# Side-chain choices in a minibinder against a PaaI family thioesterase

The target was a PaaI family thioesterase from Rhodospirillales.

Target sequence: MIVQRPFYRHIGVVVMEAADGASLVRLEPMAETANIRGDVHGGAMATMLDAALVNAARSVLPEGSGAATVSLSINYLAPGQGTLMARGRVVRGGRSLVSAEATITDADGAVVAQAIGTLRAIAPKA

Starting minibinder: MPPGITPEEEKELEKLSLEELKKAFKRAFREDARAAREAREKGKEVPLRKFDRKFFVIYRRMKEKS

All structures and effects described here were predicted by a model, and none was tested in the laboratory.

## The second helix and the target's strands

The first design changed binder Phe29 to Tyr. From the second helix, this phenylalanine rested against the target's Glu17, Ala18, Ala19, Ala22, Ser23 and Leu24. The mutation was predicted to destabilize the complex severely, and no reliable bound arrangement emerged. The added hydroxyl probably lacked room or a hydrogen-bonding partner on this alanine-rich surface. The starting sequence remained the reference, the best design so far.

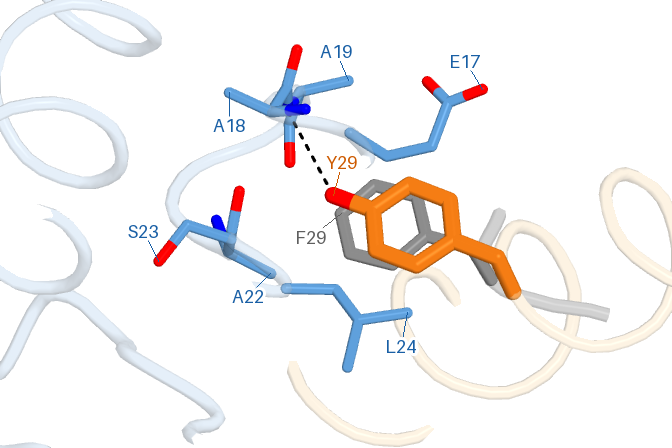
Binder Phe29 to Tyr beside target Glu17, Ala19, Ala22 and Leu24, with the old side chain gray, the new one orange and target residues blue. Each close-up shows one of several predicted models, with close polar atoms joined by dashes; only those that persist from model to model count as bonds in the text.

Next, binder Lys26 to Gln was paired with Arg40 to Phe. The lysine lay against target Glu17, while the arginine sat near another positive charge, target Arg89. Computed binding went down, and the binder's placement became uncertain. Losing the attraction to Glu17 may have outweighed any relief from repulsion, though the two effects could not be separated.

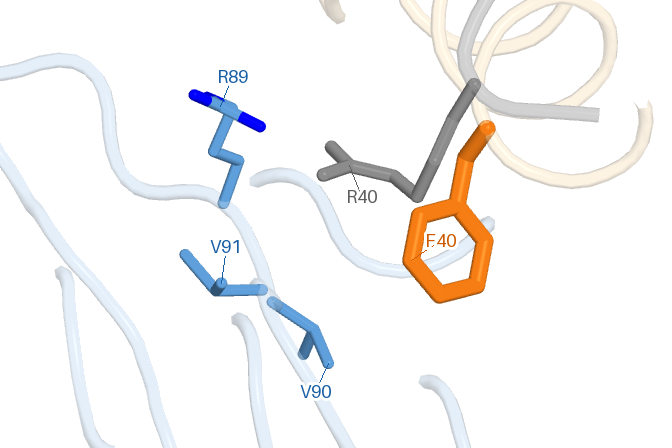
Binder Arg40 to Phe near target Arg89, Val90 and Val91.

Binder Phe29 to Met, with Lys63 to His, altered both the ring on the alanine-rich patch and a third-helix salt bridge to target Glu28. This design was expected to be a much weaker binder and could not be positioned reliably. Flexible methionine may have been a poor substitute for a flat ring, and histidine, shorter and mostly neutral, was unlikely to preserve the salt bridge.

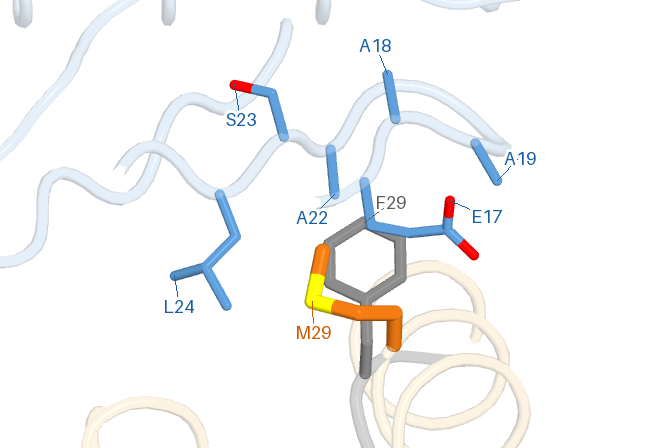
Binder Phe29 to Met against target Glu17, Ala19, Ala22 and Leu24.

Another design combined binder Phe29 to Lys, on the same patch, with Phe51 to Asn, whose original ring touched target Arg87. Computed binding fell sharply, leaving no dependable picture of the contacts. Both mutations traded aromatic surface for polar groups, and burying a lysine's charge would probably have been costly.

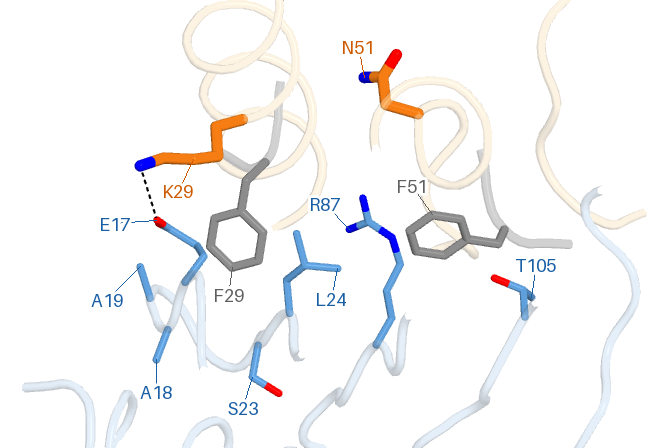
Binder Phe29 to Lys and Phe51 to Asn among target residues including Glu17, Leu24, Arg87 and Thr105.

## The nonpolar face of the second and third helices

In the binder's third helix, Phe55 to Met came with Phe56 to Leu. Phe55 had contacted target Leu24, Met85 and Arg87, while Phe56 covered target Thr83, Leu84, Met85, Thr105, Asp106 and Ala107. The pair was predicted to destabilize the complex greatly, and the binding geometry was unresolved. Both replacements were nonpolar, suggesting that at least one site needed size or shape as well as hydrophobicity.

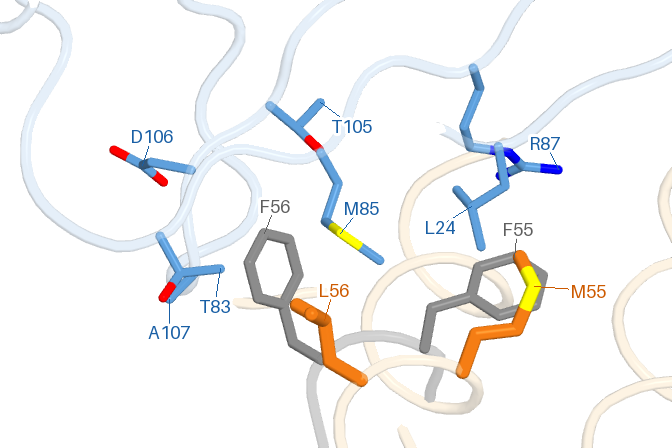
Binder Phe55 to Met and Phe56 to Leu near target Leu24, Thr83, Met85, Arg87 and Ala107.

Binder Ala33 to Gly removed a methyl group that only grazed target Ala19 and Ala22. The expected result was a weaker binder, with no well-defined position on the target. Because the contact was so light, glycine's tendency to loosen helices offered a plausible explanation.

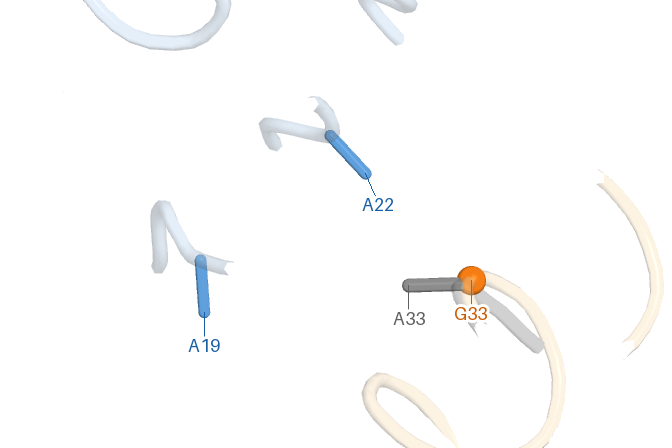
Binder Ala33 to Gly beside target Ala19 and Ala22.

Binder Phe29 to His exchanged the ring lying across target Ala18, Ala22 and Leu24 for a smaller, polar one. Computed binding went down steeply, and the model could not settle on a complex. Aromatic character alone seemed insufficient here, perhaps because histidine's nitrogens would give up water without finding new partners.

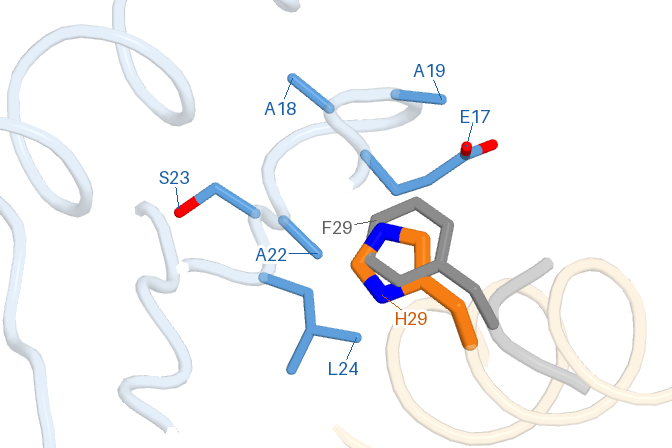
Binder Phe29 to His against target Glu17, Ala18, Ala22 and Leu24.

Binder Phe56 to Tyr added a hydroxyl to the ring spanning target Thr83 through Met85 and Thr105 through Ala107. It was predicted to destabilize the complex. The tyrosine formed hydrogen bonds to the backbone of target Met85, Thr105 and Asp106, but no longer packed against Leu84 or Thr105. Those bonds may not have repaid the poorer seating of the ring, and the starting sequence was still the reference.

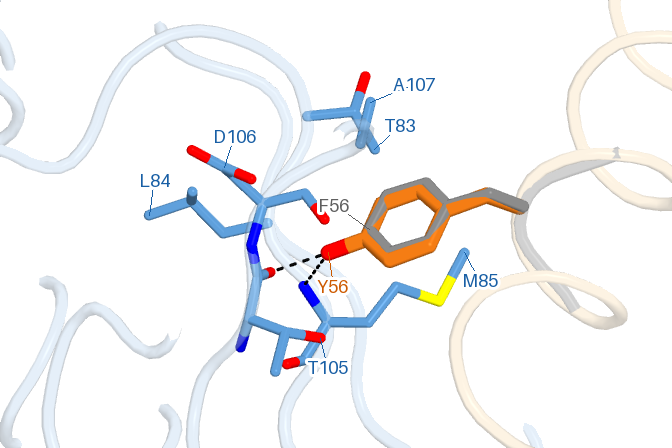
Binder Phe56 to Tyr among target Leu84, Met85, Thr105 and Asp106.

Binder Phe25 to Leu shrank a second-helix side chain that leaned on target Met16, Glu17 and Leu24. Computed binding went up, and this design became the reference. The leucine merely brushed Met16 and Leu24, so the contacts did not explain the gain. Possibly the smaller residue let its neighbors settle more comfortably.

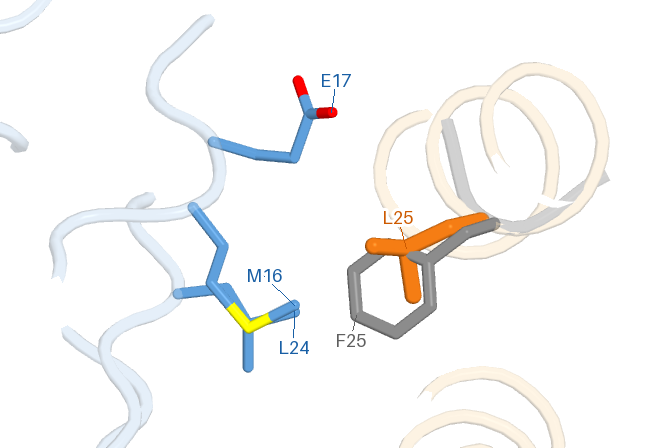
Binder Phe25 to Leu near target Met16, Glu17 and Leu24.

With Leu25 in place, binder Leu13 to Trp was joined by Phe56 to Trp. Leu13, in the first helix, had no lasting contact with the target, whereas Phe56 occupied the site around target Met85 and Ala107. The combination was expected to be a stronger binder and was carried forward as the reference.

Binder Trp13 also stayed out of steady contact, and Trp56 kept the old ring's partners except target Thr105. Elsewhere, binder Arg30 gained packing against target Glu17 and Ala19 and a salt bridge to Glu17. Binder Phe29, Phe55 and Tyr59 lost touch with target Ala19, Arg87 and Met85, respectively. The broader ring or the new salt bridge may have helped, but neither mutation was tested alone.

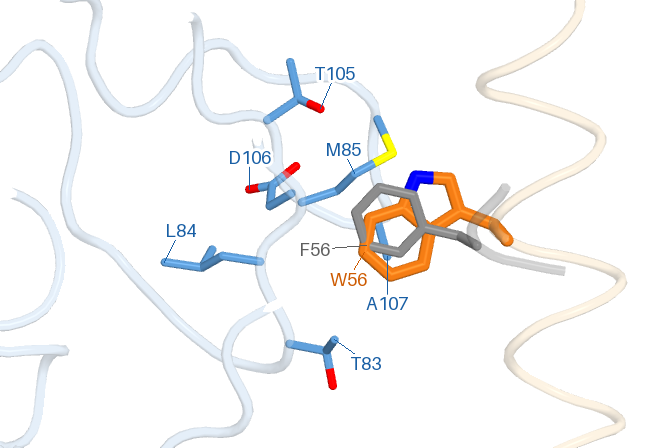
Binder Phe56 to Trp among target Thr83, Leu84, Met85, Asp106 and Ala107.

## Charged positions and target Arg87

The next design changed binder Ala33 to Glu and Arg49 to Ser. The alanine skimmed target Ala19, Asp20 and Ala22, and the arginine lay near the like charge of target Arg87. Computed binding dropped far below that of the reference.

Binder Glu33 touched target Ala22 and formed a salt bridge with Arg87, while binder Ser49 just reached target Gly109. Binder Phe29 traded target Ala18 for Arg87, and binder Arg30 lost its packing against target Glu17 and Ala19. The new salt bridge may have come at the price of disturbing the second helix's fit, although the serine could also have contributed.

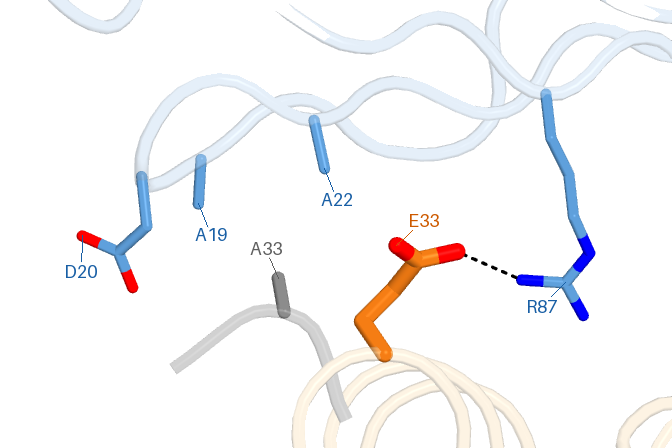
Binder Ala33 to Glu near target Ala19, Asp20, Ala22 and Arg87.

Binder Arg53 to Lys preserved the charge at a third-helix position with no consistent target partner. This design was expected to be a weaker binder. Lysine found no partner either, so the contacts left the result unexplained.

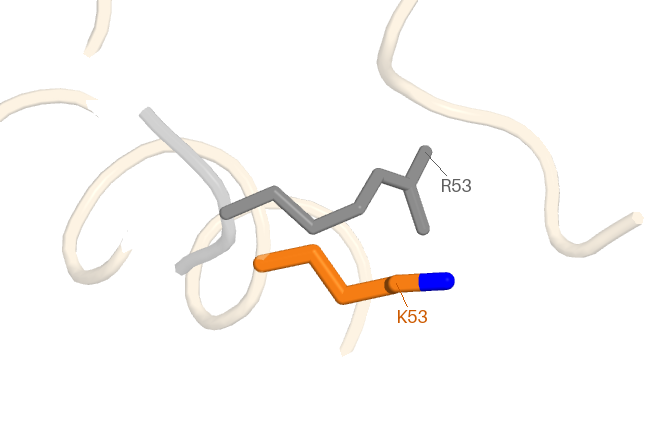
Binder Arg53 to Lys, with no target residue close enough to be drawn.

Binder Asp32 to Gln neutralized a side chain that formed a salt bridge with target Arg87. A large destabilization of the complex was predicted, with no trustworthy placement of the binder. Glutamine probably gave up the charge attraction without supplying anything in its place.

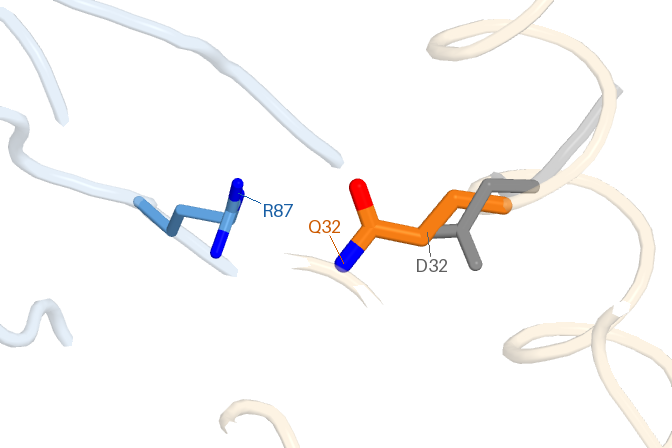
Binder Asp32 to Gln beside target Arg87.

## The central patches and their rim

Binder Leu25 to Met accompanied Phe29 to Asn. In the reference, Leu25 rested on target Met16, and Phe29 covered target Glu17, Ala18, Ala22, Ser23 and Leu24. Computed binding went down greatly, and the new contacts could not be established. Given the earlier mutations of Phe29, loss of its ring was the likelier cause, though methionine's share was unknown.

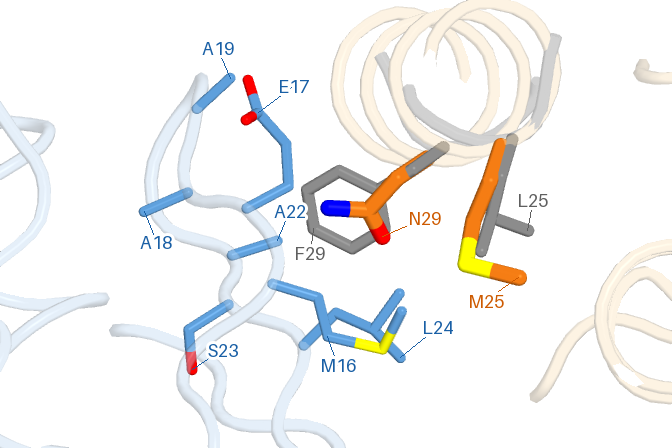
Binder Phe29 to Asn and Leu25 to Met, overlaid on the reference's pose near target Met16, Glu17, Ala22 and Leu24.

Binder Phe29 to Asp replaced the same ring, while Arg49 to Gly removed a positive charge near target Arg87. A far weaker binder was expected, and its location was unclear. Aspartate would have brought a negative charge onto a largely nonpolar patch beside target Glu17, and glycine may have loosened the third helix.

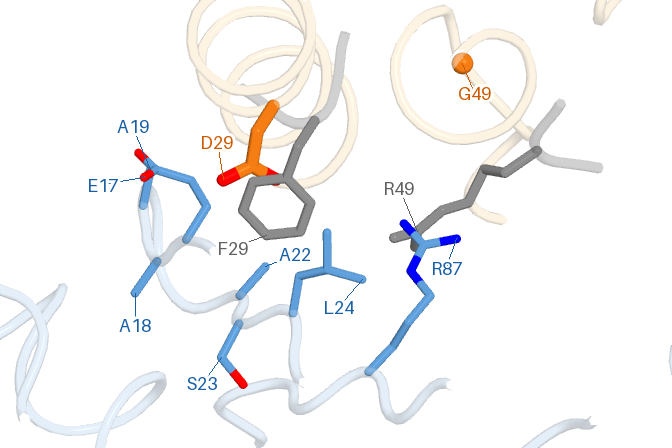
Binder Phe29 to Asp and Arg49 to Gly, overlaid on the reference's pose near target Glu17, Ala22, Leu24 and Arg87.

Binder Arg40 to Asp was combined with Phe55 to Leu. Arg40 lay against target Arg89 despite their shared charge, and Phe55 contacted target Met16, Leu24 and Met85. These mutations were predicted to destabilize the complex markedly, and no convincing bound structure resulted. Charge reversal might have attracted Arg89, but any such benefit was apparently outweighed, perhaps by lost packing at either position.

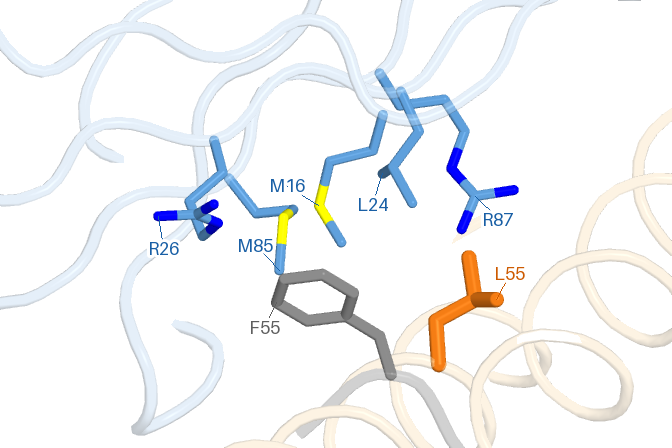
Binder Phe55 to Leu among target Met16, Leu24, Arg26, Met85 and Arg87.

Binder Asp32 to Phe came with Trp56 to His. Asp32 held its salt bridge to target Arg87, and Trp56 lay over target Thr83, Leu84, Met85, Asp106 and Ala107. The pair was predicted to stabilize the complex, making this design the reference.

The binder shifted on the target, with Phe32 lying against target Ala22 and Arg87. Binder His56 kept the tryptophan's partners except Thr83, and hydrogen-bonded to the side chain of target Thr105 and the backbone of Thr105 and Asp106. Binder Phe29 regained target Ala19, binder Ala36 met target Arg89, and binder Arg40 hydrogen-bonded to the backbone of target Val90. Target Glu17 lost its packing with binder Lys26 and Arg30, along with the Arg30 salt bridge.

An aromatic face against arginine may have compensated for the lost aspartate. Histidine, unlike tyrosine, added hydrogen bonds while staying against target Leu84, which may also have helped. Neither mutation could be credited alone.

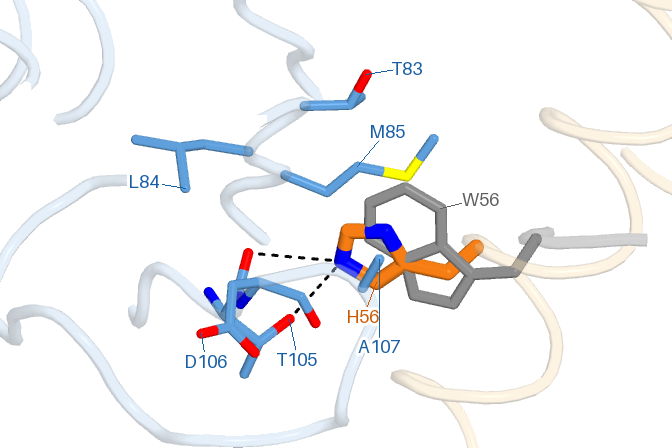
Binder Trp56 to His among target Leu84, Met85, Thr105, Asp106 and Ala107.

## The whole interface

That design was the best overall and was expected to be a much stronger binder than the start. It carried Leu13 to Trp, Phe25 to Leu, Asp32 to Phe and Phe56 to His.

Final minibinder: MPPGITPEEEKEWEKLSLEELKKALKRAFREFARAAREAREKGKEVPLRKFDRKFHVIYRRMKEKS

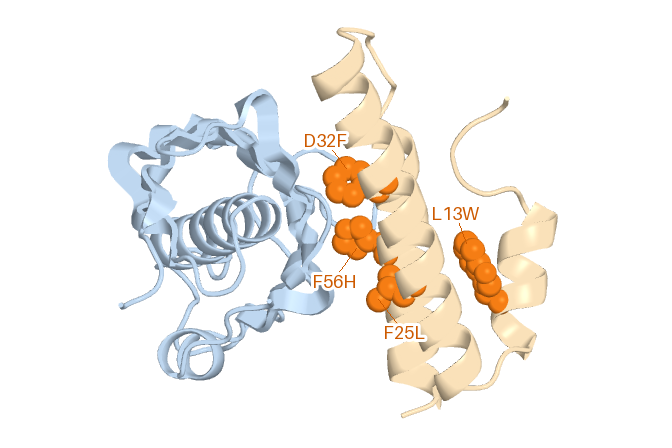
The final complex, with the target pale blue, the binder pale orange and side chains that differ from the start as orange spheres.

The predictions favored phenylalanine at binder position 29, over the target's alanine-rich strands, and a ring at 56 that stayed against target Leu84. The best combination paired histidine there with phenylalanine at 32, facing target Arg87. Leucine was preferred to phenylalanine at binder position 25. Binder Phe55, on target Leu24, seemed worth keeping, although it was only changed alongside other residues.

Polar contacts surrounded this center in the final model. Binder Lys26, Asp52 and Lys63 formed salt bridges with target Glu17, Arg87 and Glu28, respectively. Binder Tyr59 hydrogen-bonded to target Arg26 and Glu28, while binder Arg40 and Arg49 reached the backbone of target Val90 and Gly109. None of these contributions was isolated.

On the binder, the predictions argued against replacing Phe29, even with a similar ring, and against glutamine at 32, glycine at 33, lysine at 53 and tyrosine at 56. They gave no support to removing Arg40 or Arg49 merely because a target arginine lay nearby. Above all, they favored well-seated aromatic rings, with added polar bonds only where that packing survived.